# Fitting a nanobody to the strands of an N-acetyltransferase

How do you grip a surface that is partly greasy and partly polar? Our site, on an N-acetyltransferase from a Trueperaceae bacterium, sets methionine, valine and isoleucine among histidines and charged residues. A binder has to cover the hydrocarbon while compensating any polar group it takes out of water.

Here is the target: MSRASSSSEPEVKHNPAQQRFEIVLEEGTAVLVYMKVGDTLIFHHTEVPEALEGKGLASLLAKTGLDFVRENHITAGALCPFVKGYVEKHPEYQDLIKLRH

And here is the starting nanobody: QVQLVESGGGLVQAGGSLRLSCTASGRTSSIYLMAWFRQAPGKERDRVSAIFLKEGIAWYHDSVKGRFTISRDNAKNTVYLQMNSLKPEDTAVYYCAANEPGYSGGQNDAKYWGQGTQVTVSS

A model of the two together, with the target as the first chain:
Amino acid sequence: MSRASSSSEPEVKHNPAQQRFEIVLEEGTAVLVYMKVGDTLIFHHTEVPEALEGKGLASLLAKTGLDFVRENHITAGALCPFVKGYVEKHPEYQDLIKLRH
Amino acid sequence: QVQLVESGGGLVQAGGSLRLSCTASGRTSSIYLMAWFRQAPGKERDRVSAIFLKEGIAWYHDSVKGRFTISRDNAKNTVYLQMNSLKPEDTAVYYCAANEPGYSGGQNDAKYWGQGTQVTVSS
Repeated sequence: MSRASSSSEPEVKHNPAQQRFEIVLEEGTAVLVYMKVGDTLIFHHTEVPEALEGKGLASLLAKTGLDFVRENHITAGALCPFVKGYVEKHPEYQDLIKLRH
Repeated sequence: QVQLVESGGGLVQAGGSLRLSCTASGRTSSIYLMAWFRQAPGKERDRVSAIFLKEGIAWYHDSVKGRFTISRDNAKNTVYLQMNSLKPEDTAVYYCAANEPGYSGGQNDAKYWGQGTQVTVSS
């Protein structure tokens, strides 16, 4: 099914078995990796292959991951630098962040 | 570049306890996450527990929550796995693993691995 995966828009797939959100393209796979600790998804690693940089994929991954957290009424940890910066620039997600210390 | 050495495995009766240790050496300053995996005969290798070294936040697979405790001693570059209330299904080779930023091998993979230590739980 392809409504979210039309020919020009990348689709974010949630892979719960691998605890990550991913965008799989011919040129490579971009990922946002988490660990679920209690009712919190700890986003600890973001990786976008060099060939895919500059296309907004890390932002799309962060948005999708944080929207998932909101929709499921749980919280998030922003340990990776990209997600930290994303939340600083998008204050609507700050209520989801369970600060770790 | 990073070497991991496990210790503490052995044979124990069900209900018993073991404590595993893993010491990292080499270029350890970039390691941010250490973990224990296990692989039983005929099964895929699975992550059992992990700890974020700076933050001290621990993760546990559901099958071991409440029985296993991961901890770290950053001064010694060592993580421990205290395994209590052991069951025969905990029998496996236990591997220490570590990651540094930029590695994206998936949840059942890691950049650095130890050689493994056998844990056998008899009924």

Every structure and binding effect here is a model's prediction, not an experimental finding. Numbering runs sequentially along each chain, with no antibody scheme.

At the start, binder L33, R47, A50, F52 and W59 gather around target M35. Binder Y32 hydrogen-bonds to target H44, and CDR3 reaches target Q18, H45 and E47. We compare each candidate with the reference, the best design so far, on which it is built.

## A58S

Were the binder to take on A58S, the predicted result would be a loss of binding. This CDR2 position only grazes target V37, as alanine or as serine. Yet the binder shifts, and its Y103 backbone loses a hydrogen bond to target H45. The local contacts don't explain why. We keep the starting design.

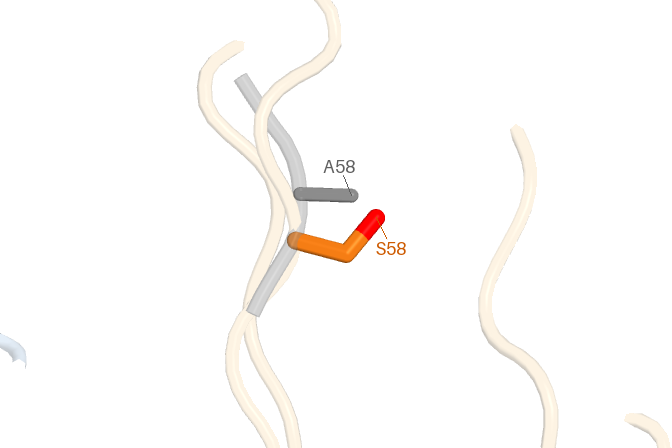
A58S, with the old side chain gray and the new one orange; target residues, blue in close-ups, are too distant to appear here. These views use one predicted model apiece and draw its polar contacts as dashes; some don't hold up in repeat predictions, and the text doesn't count them.

## E55D/S104L

Predicted binding after E55D/S104L: greatly reduced. In the reference, E55 in CDR2 rests against target L79, and S104 in CDR3 against target E47. Aspartate shortens the first reach, while leucine would put hydrocarbon beside a carboxylate. Either could hurt, but the candidate cannot be placed reliably, and we drop both swaps.

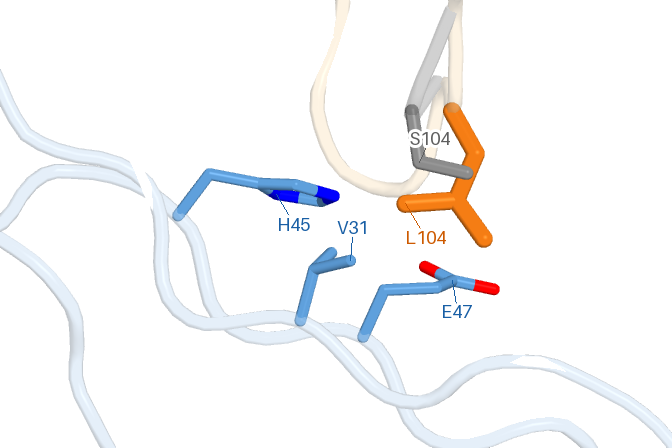
S104L, laid onto the earlier pose, with target V31, H45 and E47.

## Y32W/A50Q

For the Y32W/A50Q variant, we expect much weaker binding than for the reference. Tryptophan removes the CDR1 hydroxyl available to bond with target H44, and glutamine brings a longer, polar chain to where alanine meets target M35. No dependable pose emerges, so a lost bond and crowding are only possibilities. The reference stands.

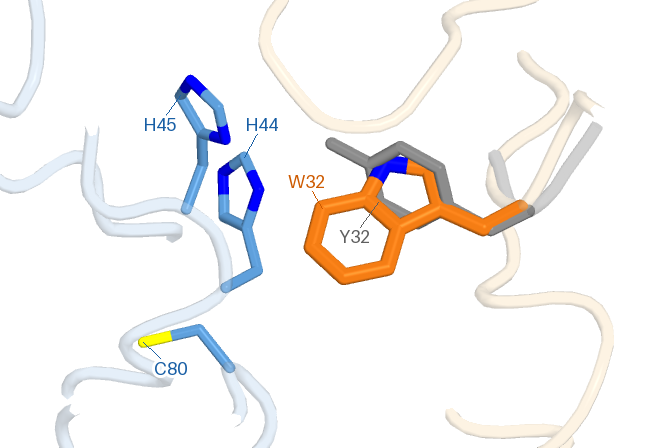
Y32W with target H44, H45 and C80.

## E100Q/G102S

With E100Q/G102S, the computed result would be an improvement in binding. Both positions lie in CDR3. Binder E100 has no lasting partner, whereas Q100 lies against target V33, H44 and H45. Binder G102 only brushes the surface, whereas S102 hydrogen-bonds to target E47. Next door, binder Y103 trades its backbone bond to target H45 for packing against T29 and V31.

Removing a negative charge and adding a hydrogen-bond donor plausibly suits a surface bearing glutamate, though we cannot divide the credit. This becomes our reference.

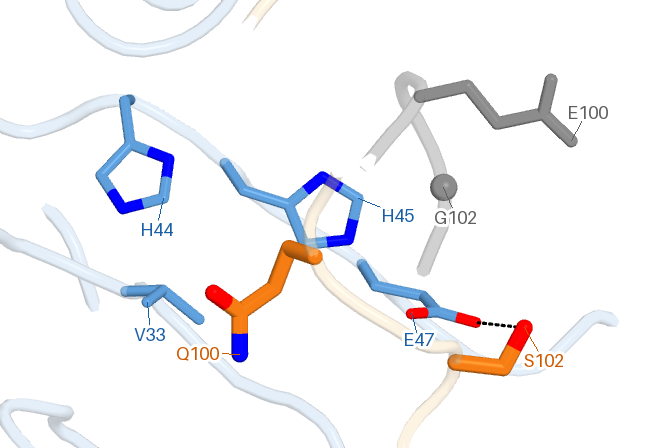
E100Q/G102S with target V33, H44, H45 and E47, the old binder laid onto the new pose.

## F52W/E55W

Modelled binding after F52W/E55W: sharply reduced. In CDR2, F52 touches target M35, I42, H44 and L79; tryptophan keeps all but H44. Binder residue 55 leaves target L79 for target L99 and R100.

The whole binder shifts. Its Y32 gives up the bond to target H44 and meets target H101, its Q100 finds target L79 and the H44 backbone, and its L33 and A50 come off target M35. The new contacts apparently cannot repay that disruption, so neither swap stays.

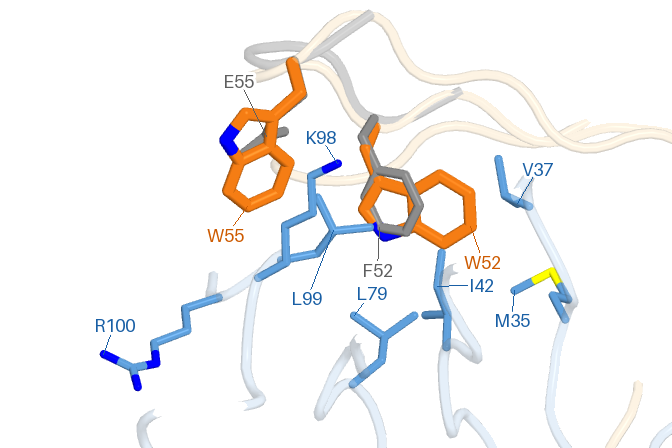
F52W/E55W with target M35, I42, L79, L99 and R100, the old binder laid onto the new pose.

## W59F/Q100L

The W59F/Q100L variant is predicted to bind far less strongly than the reference. W59 in CDR2 covers target M35 and V37 and hydrogen-bonds to the K36 backbone; phenylalanine has no ring NH to offer. Leucine likewise removes the binder's amide beside target H44 and H45. Those polar groups may matter, but we have no trustworthy pose to check. We discard the pair.

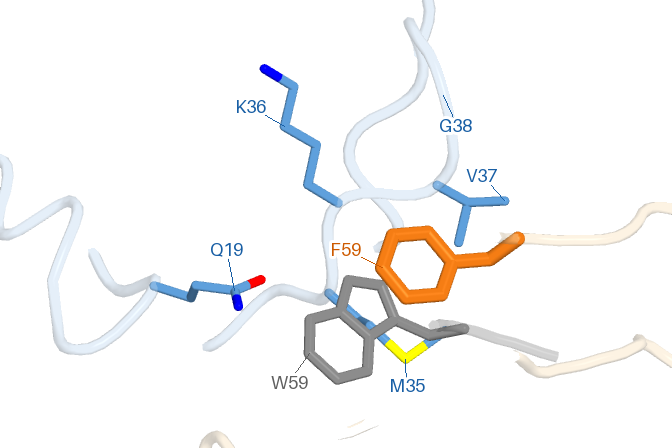
W59F with target Q19, M35, K36, V37 and G38.

## L33Q/G106Q

Were we to introduce L33Q/G106Q, we would expect a large loss of binding. L33 in CDR1 sits against target M35, which glutamine scarcely reaches. Position 106 in CDR3 skims target Q18 either way. Binder Y32 also loses its bond to target H44, and CDR3 loses packing against target V31 and V33. I suspect the polar swap beside methionine, although it isn't isolated. The reference is unchanged.

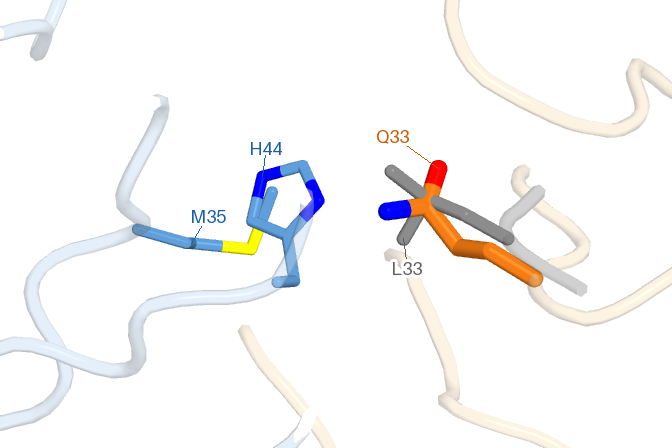
L33Q with target M35 and H44.

## F52Y

Computed binding after F52Y: greatly reduced. We have added just one hydroxyl to the ring that meets target M35, I42, H44 and L79, and the binder no longer has a convincing placement. The likely lesson is that this mostly hydrophobic spot lacks either room or a partner for that group. We keep phenylalanine.

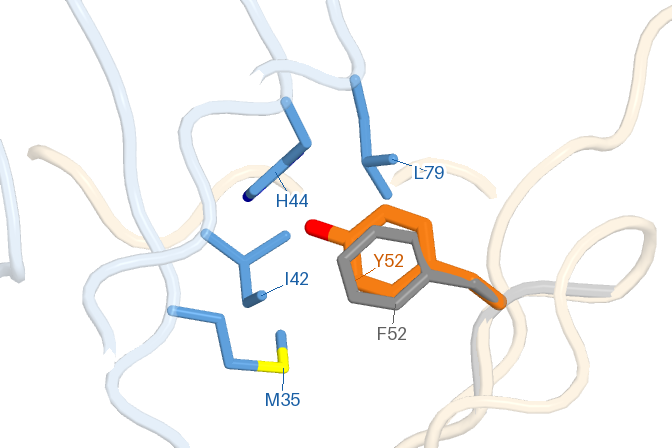
F52Y, laid onto the earlier pose, with target M35, I42, H44 and L79.

## F52M/Y103V

When we assess F52M/Y103V, it is modelled as binding much less strongly than the reference. The binder's new methionine retains target M35 and H44 but misses I42 and L79. Its valine in CDR3 keeps target T29 and V31 and adds E47 and P49. Meanwhile binder L33 and A50 leave target M35, and binder Y32 loses its hydrogen bond. A flexible chain may be a poor substitute for the flat ring at 52. Neither swap is retained.

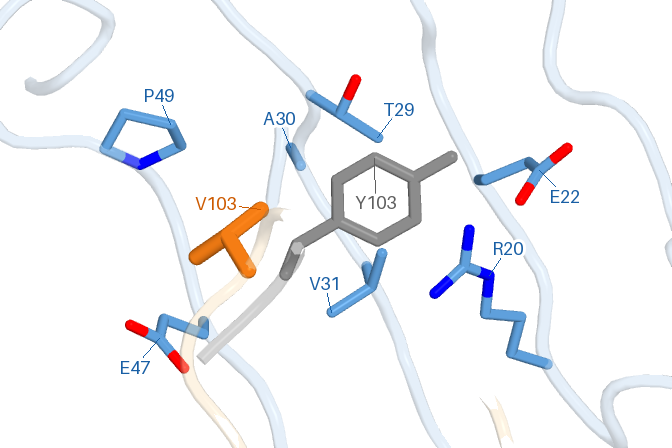
Y103V with target residues including T29, V31, E47 and P49.

## A50V/Q107Y

Giving the binder A50V/Q107Y would bring a predicted loss of binding. Valine still touches target M35, but binder L33 no longer does, perhaps because it is crowded out. In CDR3, Q107 lies against target Q18; tyrosine bonds to that residue through its backbone and leans on target Q19 instead. We stay with the reference.

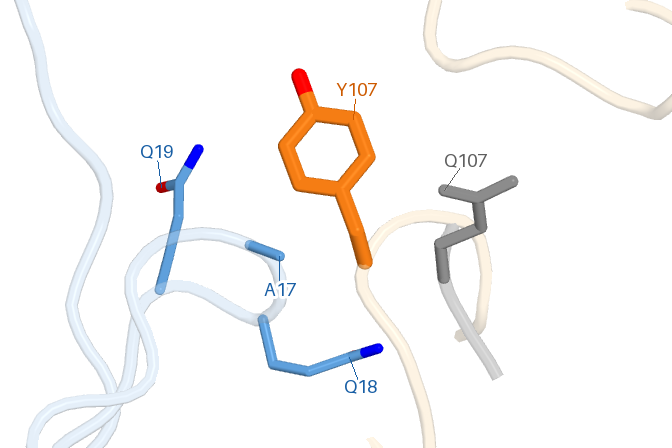
Q107Y with target A17, Q18 and Q19, the old binder laid onto the new pose.

## Q100P/S102N

Expected binding after Q100P/S102N: much reduced. Proline gives up the glutamine's contacts with target V33, H44 and H45. Asparagine only grazes target H45 and E47, without serine's hydrogen bond, and binder Y103 lifts off target T29 and V31. This stretch of CDR3 seems to disengage, possibly because proline restricts its backbone. We set the candidate aside.

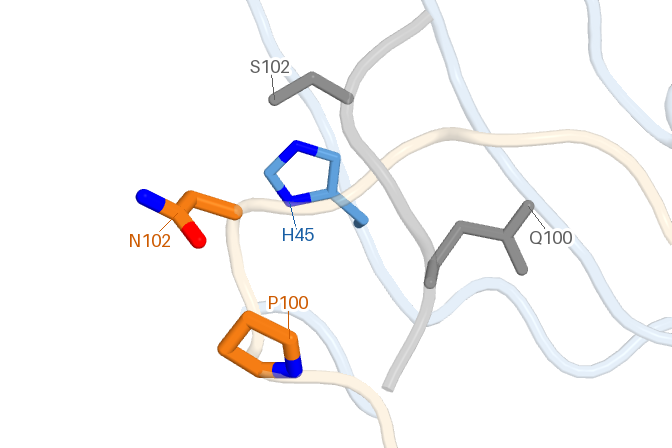
Q100P/S102N with target H45, the old binder laid onto the new pose.

## P101L/G106N

The P101L/G106N variant is computed to bind far more weakly than the reference. Both original CDR3 residues make only glancing contact. Leucine now reaches target P81, while asparagine finds no steady partner. The pose moves, taking binder Y32 out of its bond with target H44, and binder Q100 off target V33 and H44. The original proline and glycine may be shaping the loop, and both stay.

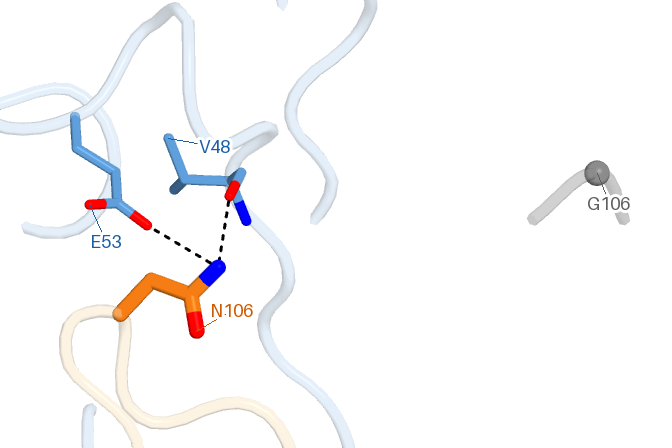
G106N with target V48 and E53, the old binder laid onto the new pose.

## L33F/S102I

Were the binder to carry L33F/S102I, the modelled result would be a large loss of binding. Phenylalanine meets target M35, as leucine does. Isoleucine touches target E47 but cannot replace serine's hydrogen bond, and binder Y103 loses target V31. Hydrocarbon against a charge is one plausible cost, and extra bulk at binder position 33 is another. We take neither swap.

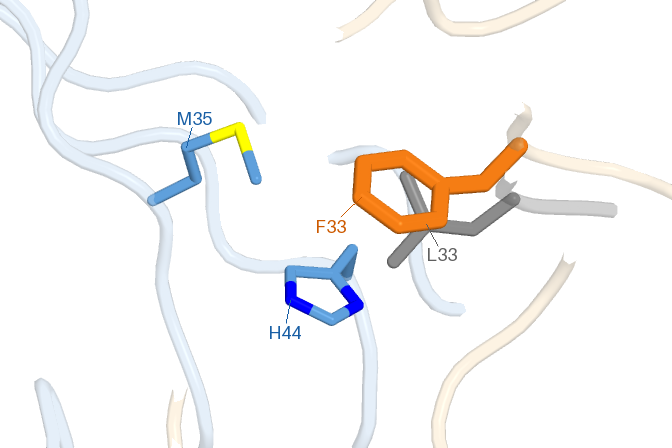
L33F with target M35 and H44.

## S102N/Q107P

Predicted binding after S102N/Q107P: improved. Asparagine rests against target E47 where serine made a hydrogen bond, and proline lies against target Q18 much as glutamine did. Those contacts don't explain the gain; proline may help hold CDR3 in a suitable shape.

Notice that S102N also appears in the much weaker Q100P candidate, so a pair's outcome is no verdict on each member. We adopt S102N/Q107P as the reference.

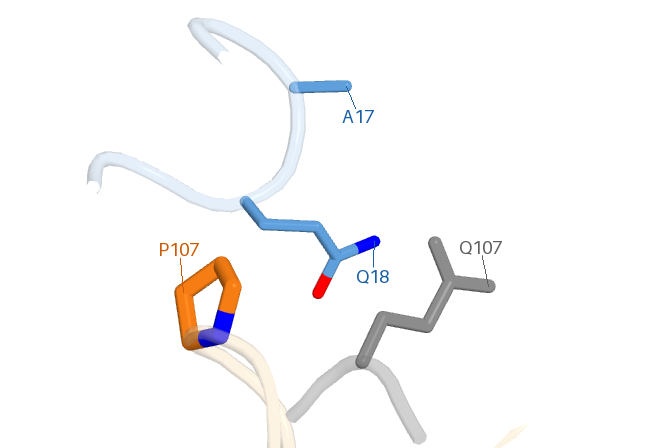
Q107P with target A17 and Q18, the old binder laid onto the new pose.

## S104P

Assessed against that reference, S104P is predicted to bind more strongly. Serine hardly touches target R20, whereas proline's backbone hydrogen-bonds to it. Binder Y103 now leans on target R20 too, and binder Q100 gains a hydrogen bond to target H44.

Here a single swap earns the credit. Proline's ring restricts the backbone, which may present its carbonyl to the arginine and settle the neighbouring residues. We carry it forward.

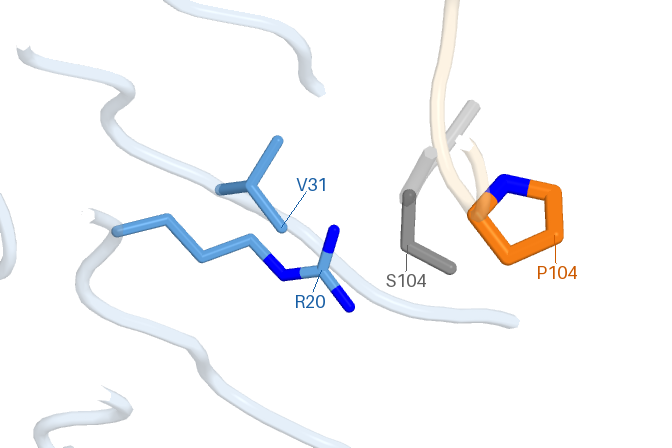
S104P with target R20 and V31.

## Y32P/Q100P

Adding Y32P/Q100P would bring a large predicted loss of binding. Binder Y32 and Q100 each touch target H44 and hydrogen-bond to it, and neither proline holds any steady contact. Binder P104 gains target E47, but binder R47 leaves target M35, and binder Y103 leaves target R20 and T29. Proline appears costly where it removes a working side chain. The reference stands.

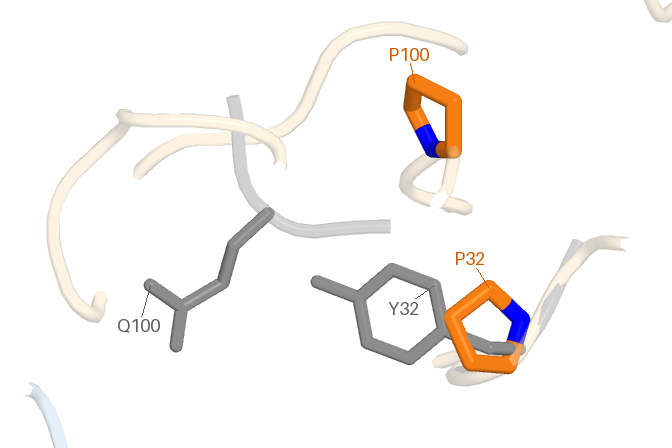
Y32P/Q100P, the old binder laid onto the new pose, with no target residue near enough to draw.

## E100Q/G102N/S104P/Q107P

Our best design carries these four changes from the start, all in CDR3. Its predicted binding is far better than the starting nanobody's, and its interface is modelled with confidence.

Here is its sequence: QVQLVESGGGLVQAGGSLRLSCTASGRTSSIYLMAWFRQAPGKERDRVSAIFLKEGIAWYHDSVKGRFTISRDNAKNTVYLQMNSLKPEDTAVYYCAANQPNYPGGPNDAKYWGQGTQVTVSS

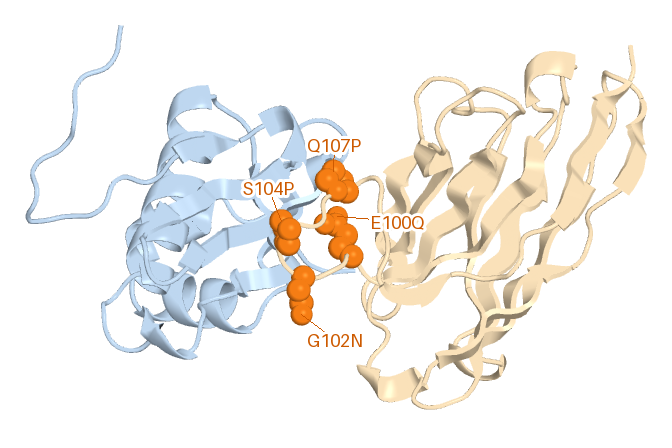
The final complex, with the target pale blue, the binder pale orange and the side chains changed by E100Q/G102N/S104P/Q107P as orange spheres.

So what does this target want? Around its M35, V37, I42 and L79, the predictions favor a close hydrophobic fit from binder L33, a small A50, F52 and W59. Phenylalanine at 52 is the clearest preference: every candidate replacing it fares much worse, although only tyrosine is tested alone.

At target H44, they favor hydrogen-bonding side chains, binder Y32 and Q100. Beside target E47 they favor a compact polar residue at binder position 102, with binder Y103 spread over target R20, T29 and V31. Proline suits binder position 104, where the backbone meets target R20, and, in company with N102, position 107 against target Q18.

The paired swaps suggest more cautiously what to avoid: extra bulk or polarity around target M35, large greasy groups beside target E47, replacement of the binder's P101 and G106, and proline wherever a binder side chain is needed to hold target H44.